The target is a bacterial aspartyl/asparaginyl beta-hydroxylase domain-containing protein.

Target sequence: MAGAGVNPAPFHDPARFPFVAELERHWQEIYAEFLAVQDALGDYVEAQLYDHGWQVFGLWNLPHREPLTEGVLRCPRTAALVEHLLPGHGAVAFSVLQPGARIKPHQGKAGPYLRCHLALEVPPGDCAIRVAAETRGWQEGRALVLDDRLEHEAWNLAAARRVVLLLDFIA

Starting nanobody, numbered sequentially along its chain: EVQLVESGGGQVETGGSLRLSCQASGSTIELYAFAWFRQRPGKEREFVATISSSGGSTTYGSSVKGRFTISRDNAKSTVYLQMNSLKPEDTAVYYCYADYLFFDSWGQGTQVTVSS

Backbone model:
């Protein structure tokens, strides 16, 4: 797995990616748009991947960065920021784990993307993501960068929801 | 879990036509983008066509553009590949593929054989 081009690291230092700092600077605007659309959250459609309480609101889908018209129209500042910072981005969505929710161990899609989680709500308590042998929590207004092609799982055993903006990008 | 079952494959003469179907079940398919891929004998799987969730955007591989058409009927949970002007080079197993945000799924494939 170790090679000259793509390191198999489960998590990457966010400082390596220039867009991250700018995304983080705007996190409260992004969060305000999440709050405005949270009534439109839906259960993620692949129910076998989780036990309950994984909800999403999509802005763009792959394979061709298809805009999800409701999401882009209802989240215009988030959409404009992402297009400006990452013209080659992949999927973009708000991702919510309700209290008690667990995403089961799985591997994500093959391809050239890394995944960025910008944290918008993080409850105190046991709420984390494991990628391979490494486990991290989130911090509100800060991003994680992870390789979801490796086996990963996530959970929220806390008493309040966890909310991230999830976006795929090419390193 | 979305399940994808292809049908409509078979044998056809050069210049003929076939229509493949991909029946999706186990989920609401309106959110998914769909694609067809194929694997020719001795070759790696290659992209054929894709259609957006809305159906408003389609893209084709260069070897099939102008001859193949992807479409979808969300009411029937079905994606189609209309294949016209078939050539022996189109002989392959054709796979349906679905993608929404964080996960994708593949069908088991259907054989298309184009005879001279």
């Amino acid at each position: 797995m170790a090679g000259a081009g793509v390191n198999p690291a489960p998590f990457h230092d966010p400082a390596r990616f220039p867009f991250v700092a700018e995304l983080e600077r705007h996190w409260q605007e992004i969060y305000a748009e999440f709050l405005a659309v949270q009534d439109a959250l839906g259960d993620y459609v692949e129910a076998q991947l989780y036990d309950h309480g994984w909800q999403v609101f999509g802005l763009w889908n792959l394979p061709h960065r298809e805009p999800l018209t409701e999401g882009v129209l209802r989240c215009p500042r988030t959409a404009a920021l992402v297009e400006h910072l990452l013209p080659g981005h992949g999927a973009v969505a708000f991702s919510v784990l309700q209290p008690g929710a667990r995403i089961k161990p799985h591997q994500g899609k093959a391809g050239p993307y890394l995944r960025c989680h910008l944290a918008l709500e993080v409850p105190p308590g046991d709420c984390a993501i494991r990628v391979a042998a490494e486990t991290r929590g989130w911090q509100e207004g800060r991003a994680l960068v992870l390789d979801d092609r490796l086996e990963h799982e996530a959970w929220n055993l806390a008493a309040a929801r966890r909310v991230v903006l999830l976006l795929d990008f090419i390193a | 879990e979305v399940q994808l079952v292809e049908s409509g494959g078979g044998q056809v003469e050069t210049g003929g036509s076939l229509r493949l179907s991909c029946q999706a079940s186990g989920s609401t398919i309106e959110l998914y983008a769909f694609a067809w891929f194929r694997q020719r004998p001795g070759k790696e799987r290659e992209f054929v066509a894709t259609i957006s969730s809305s159906g408003g955007s389609t893209t084709y591989g260069s070897s099939v553009k102008g001859r193949f058409t992807i479409s979808r009927d969300n009411a029937k949970s079905t994606v189609y590949l209309q294949m016209n002007s078939l050539k022996p080079e189109d002989t392959a197993v054709y796979y349906c593929y679905a993608d929404y945000l964080f996960f994708d799924s593949w069908g088991q494939g259907t054989q298309v054989t184009v005879s001279s």

All structures and outcomes here are computational predictions, and none has been confirmed by experiment.

Is Y97R, at a CDR3 tyrosine that only grazes target K109, likely to harm binding? Yes, it is predicted to be harmful. The arginine merely brushes target P63, and binder D99 stops packing against target K109. Positive charge may be unwelcome so near that lysine. The starting design remains the incumbent, the best so far.

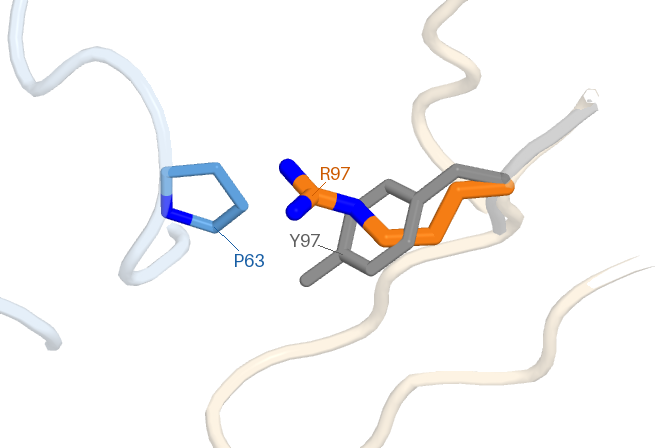
Y97R beside target P63, with the old binder overlaid on the new pose, the old side chain gray, the new one orange and target residues blue. Dashes in these pictures mark polar contacts in a single prediction; the text goes by what most predictions agree on, which may be fewer bonds.

CDR3 residue L101 packs against target V56 and A93, and its backbone hydrogen-bonds to target N61 and K109. Is binding diminished by L101I? Yes, in the model it is. Isoleucine keeps these contacts, but binder E1, T50 and S53 lose contacts elsewhere. Branching closer to the backbone may subtly shift how the nanobody sits.

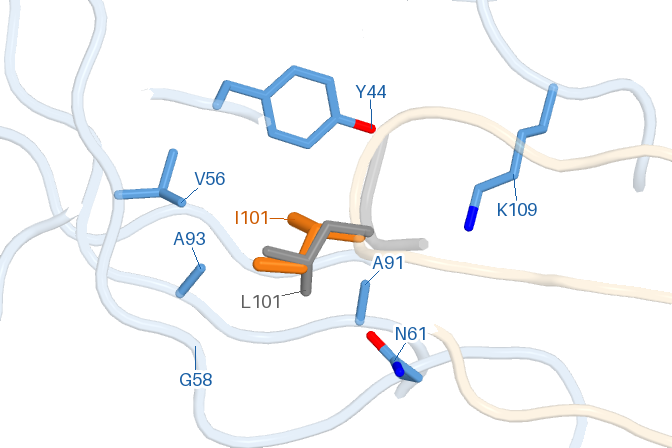
L101I with target V56, N61, A93 and K109.

Would you expect L101G, which removes that leucine's side chain from target V56 and A93, to help engagement? No, it should hinder it greatly. No reliable bound arrangement emerges. Glycine probably leaves a hydrophobic space empty and makes the loop more flexible.

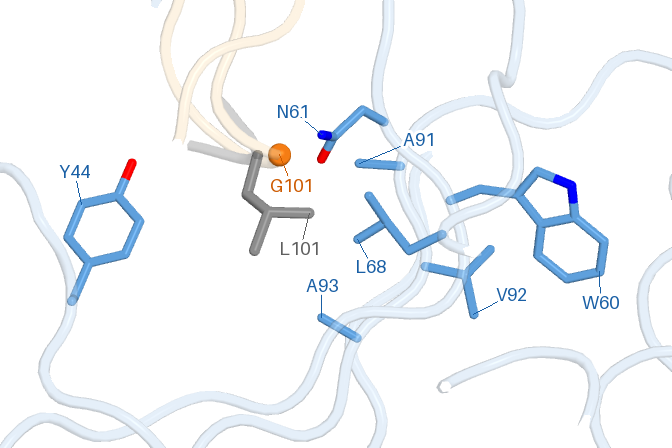
L101G with target Y44, N61, A91 and A93.

T28 in CDR1 has no consistent target contact, while T59 in CDR2 rests against target H64. Would T28K/T59H help or hurt? It is predicted to help, and the pair becomes the incumbent. K28 packs on target V45, H59 only skims target H64, and binder Y97 now packs against target P63. Lysine's long hydrocarbon stem may supply useful reach, though neither edit is tested alone.

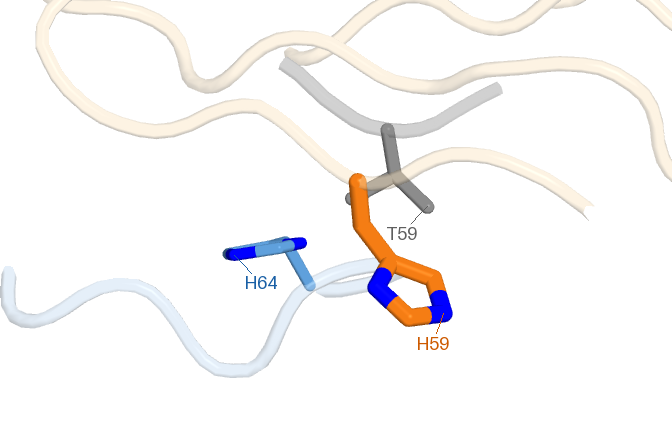
T59H beside target H64.

In this incumbent, L101 lies against target V56, G58 and A93. Does L101D retain, exceed or fall short of the incumbent's binding? It falls far short in the prediction. The model cannot place this variant with confidence. Burying a carboxylate against these nonpolar strand residues would probably cost hydration with little in return.

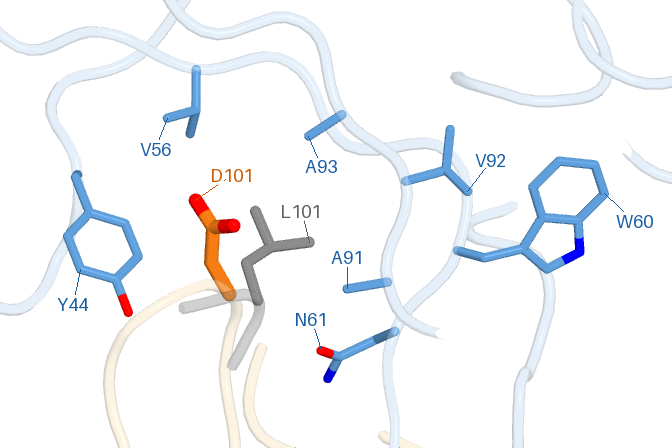
L101D overlaid on the earlier design's pose, with target V56, N61 and A93.

In CDR3, F102 nestles among target Y44, W54, V56, A93 and L166, and D104 leans on target K109. Is F102D/D104N a good or bad idea? A very bad one for predicted binding. No dependable complex is found. Replacing an aromatic ring with a charge in a hydrophobic pocket is the likelier cause, but neutralizing D104 beside the lysine could contribute.

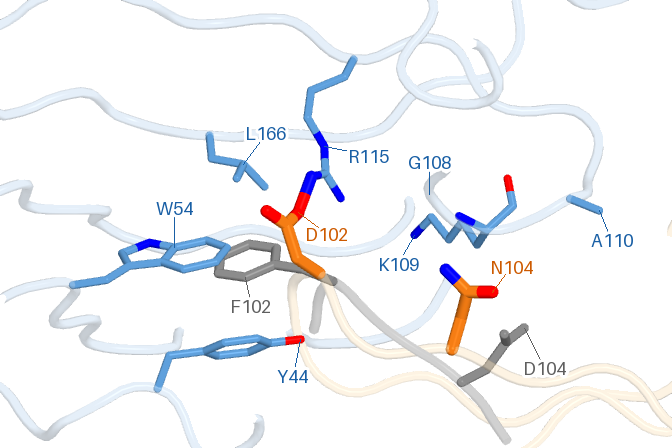
F102D/D104N with target Y44, W54, K109 and L166.

Binder T50 in CDR2 touches target H64. In CDR3, D99 forms a salt bridge with target K109, and Y100 packs on target Y44 and V45. Is T50S/D99R/Y100H likely to be harmful? Yes, likely harmful compared with the incumbent. S50 hydrogen-bonds to target H64, but R99 loses the salt bridge, and H100 keeps its packing while losing the backbone hydrogen bond to target Y44. Binder L101 also loses its bond to target K109. The charge reversal is a plausible cause, although the edits cannot be separated.

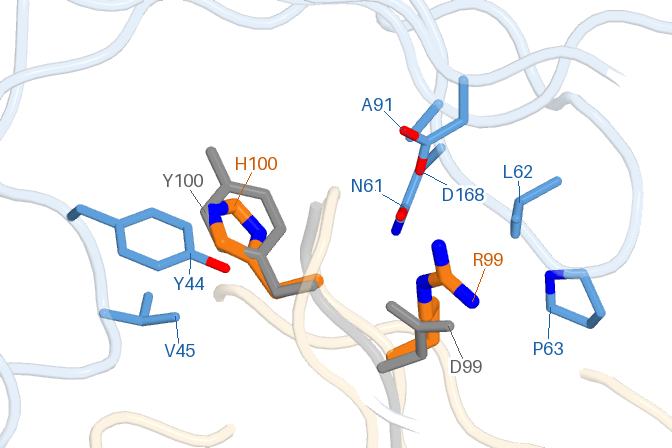
D99R/Y100H with target Y44, V45, N61 and L62.

F103 in CDR3 packs against target E46 and L49, with its backbone hydrogen-bonded to target Y44. Is binding diminished in the F103G variant? Yes, predicted binding is sharply diminished. The backbone bond survives, but the packing disappears, as does the hydrogen bond from binder Y32 to target E46. The ring probably both covers this patch and steadies neighboring contacts.

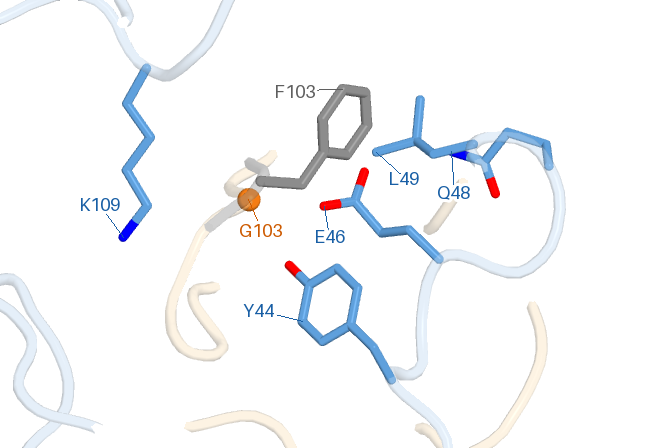
F103G with target Y44, E46 and L49.

Would you expect S53Q/F103A to help, given that S53 in CDR2 just brushes target L68 and F103 covers target E46 and L49? No, it should hinder engagement. Q53 makes a backbone hydrogen bond to target E66. A103 still touches target E46 but no longer reaches L49, and binder Y32 again loses its hydrogen bond. As with glycine, the missing ring is a likely cause, though S53Q may play a part.

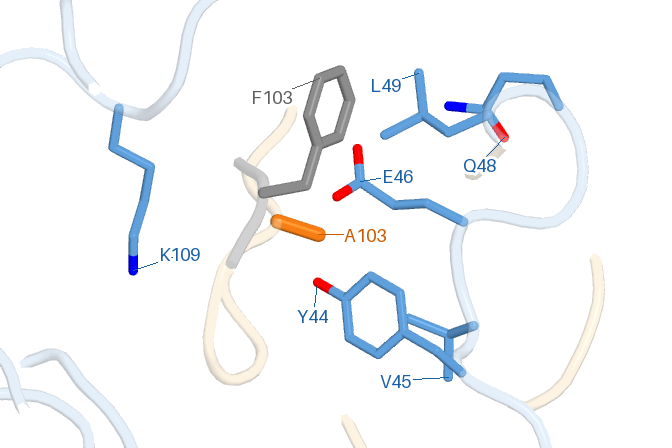
F103A with target Y44, E46 and L49.

Binder S52 in CDR2 contacts target E66, Y100 lies on target Y44 and V45, and L101 meets target V56, G58 and A93. Would S52V/Y100F/L101I help or hurt? The model says it would hurt. V52 and F100 keep their predecessors' contacts, while I101 trades target V56 and G58 for L68. Since L101I also fares worse alone, a poorer fit there may explain some of the decline.

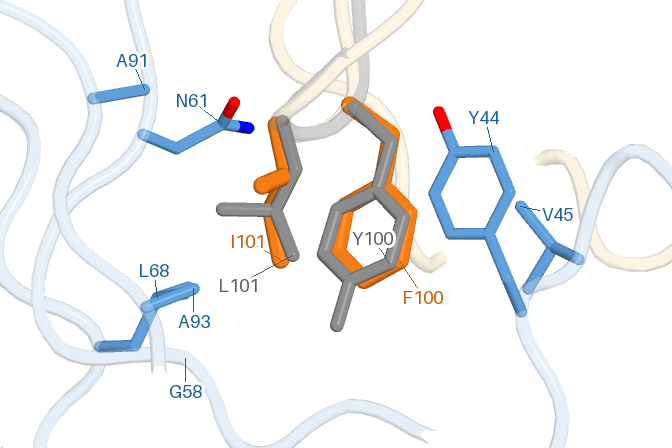
Y100F/L101I with target Y44, V45, L68 and A93.

Does F102L, at the ring enclosed by target Y44, W54, V56, A93 and L166, retain, exceed or fall short of the incumbent's binding? It is computed to fall short. Leucine keeps target Y44, W54 and L166 but loses V56 and A93. Hydrophobicity alone seems insufficient, as the pocket appears to need the ring's size and shape.

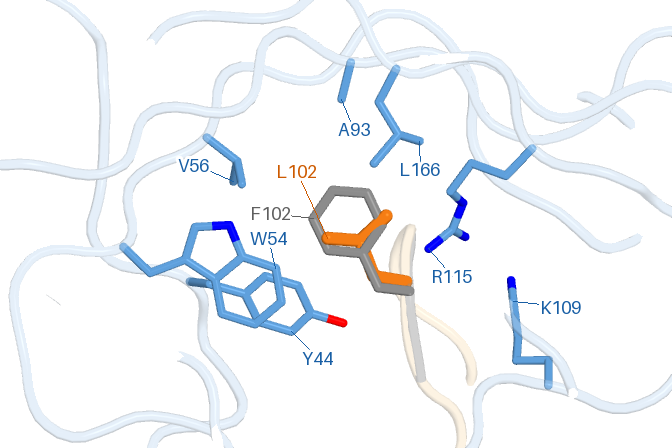
F102L with target Y44, W54, V56, A93 and L166.

S57 in CDR2 hydrogen-bonds to target E66, and binder Y100 packs on target Y44 and V45. Is S57M/Y100L a good or bad idea? A bad idea, as predicted binding drops. M57 exchanges the hydrogen bond for packing against target P67. L100 keeps its backbone bond to target Y44 but packs only on V45. Losing either the serine's hydroxyl or the aromatic contact could be responsible.

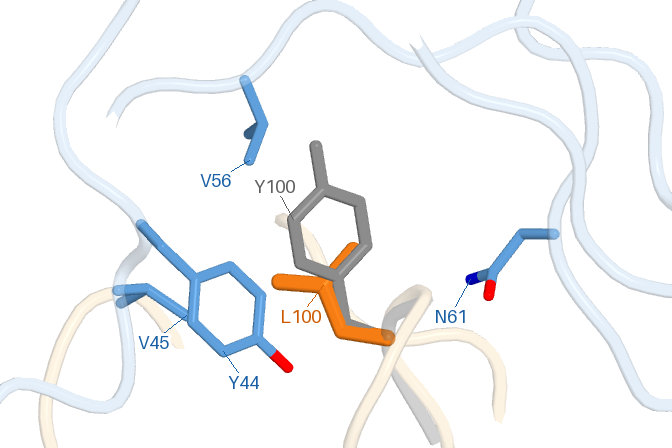
Y100L with target Y44 and V45.

Is L101F, which puts a ring where leucine meets target V56, G58 and A93, likely to be harmful? Yes, likely very harmful. The prediction yields no trustworthy binding position. Phenylalanine is probably too bulky and rigid here. Together with the glycine, aspartate and isoleucine results, this suggests a space closely matched to leucine.

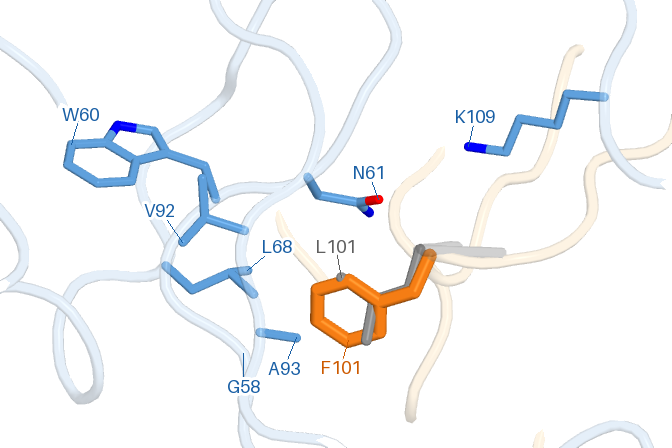
L101F with target G58, N61, L68 and A93.

F103Y adds a hydroxyl to the ring lying on target E46 and L49. Is binding diminished? No, it is predicted to be enhanced, and F103Y joins T28K/T59H in the incumbent. Tyrosine preserves that packing and the backbone bond to target Y44, and also reaches target H106. Its extra length probably extends the contact surface while keeping the benefits of the ring.

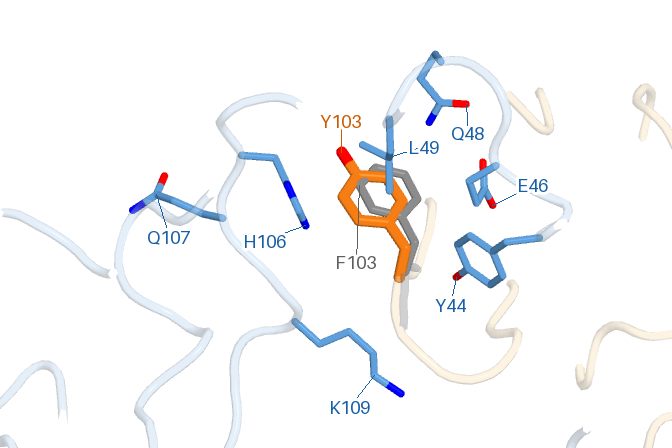
F103Y with target Y44, E46, L49 and H106.

Binder D99 packs on target L62, salt-bridges to K109 and hydrogen-bonds through its backbone to N61. Would you expect D99E to help? No, it should hinder engagement. Glutamate keeps all the same contacts, so they do not explain the decline.

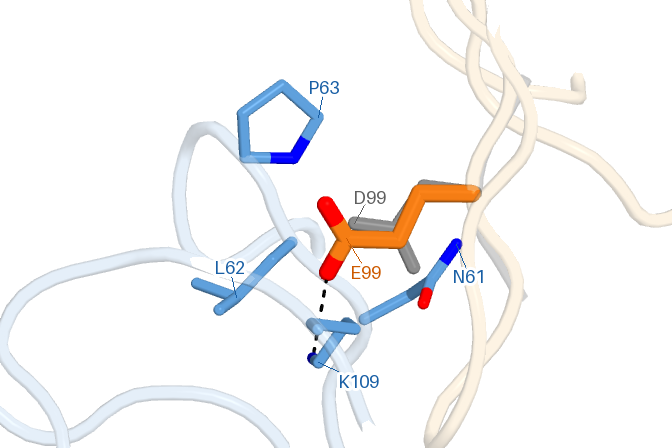
D99E with target N61, L62, P63 and K109.

I29 in CDR1 makes no lasting target contact, S54 in CDR2 only grazes target E66, and D99 pairs with target K109. Would I29L/S54E/D99E help or hurt? It is predicted to help, and this variant becomes the incumbent. L29 still lacks a consistent contact, and E99 keeps the salt bridge. E54 now packs against target L68 and hydrogen-bonds to T69, including its backbone. Because D99E alone fares worse, this new foothold is the most plausible source of the gain, though I29L or an interplay among the edits could matter.

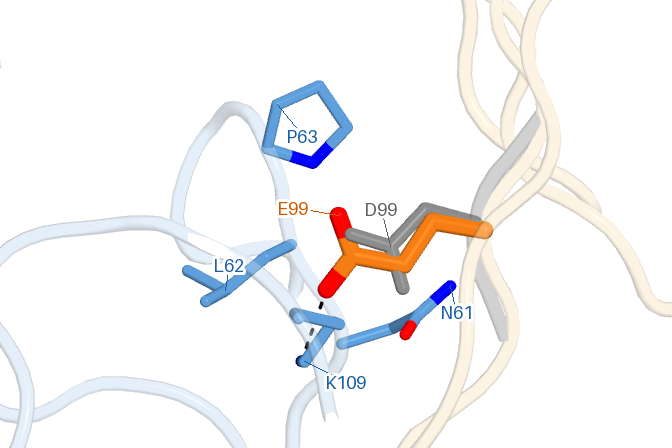
D99E in the I29L/S54E/D99E variant, with target N61, L62, P63 and K109.

The best design overall carries T28K/I29L/S54E/T59H/D99E/F103Y. Its modelled interface is confident, and it is predicted to bind far better than the starting nanobody.

Final sequence: EVQLVESGGGQVETGGSLRLSCQASGSKLELYAFAWFRQRPGKEREFVATISSEGGSTHYGSSVKGRFTISRDNAKSTVYLQMNSLKPEDTAVYYCYAEYLFYDSWGQGTQVTVSS

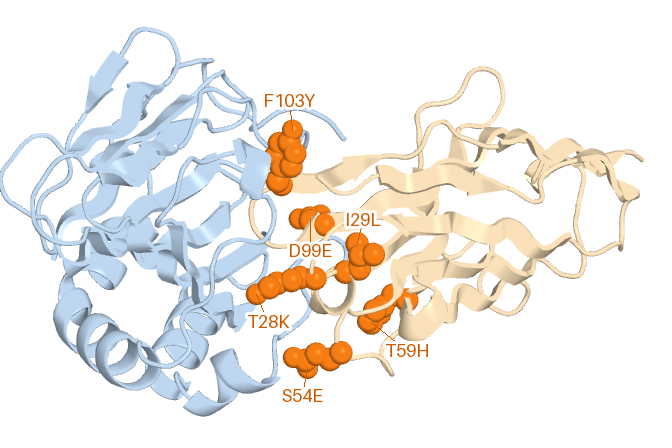
The whole final complex, with the target pale blue, the binder pale orange and side chains that differ from the start as orange spheres.

The predictions favor a binder whose CDR3 fits closely against the target's hydrophobic strands, held by backbone hydrogen bonds to target Y44, N61 and K109. Binder position 101 wants leucine against target V56, G58 and A93. Position 102 wants phenylalanine in the pocket lined by target Y44, W54 and L166. Position 103 wants an aromatic ring over target E46 and L49, with tyrosine preferred and reaching H106. An acid at binder 99 to face target K109 and tyrosine at binder 100 also look worth keeping, though the evidence comes from combined edits.

Around this core, the favored design has binder K28 against target V45, H59 beside target H64, and E54 reaching target L68 and T69, each tested only alongside other edits. The predictions argue against charge in the hydrophobic sites, a smaller, larger or differently branched side chain at binder 101, loss of the rings at 102 and 103, and arginine near target K109.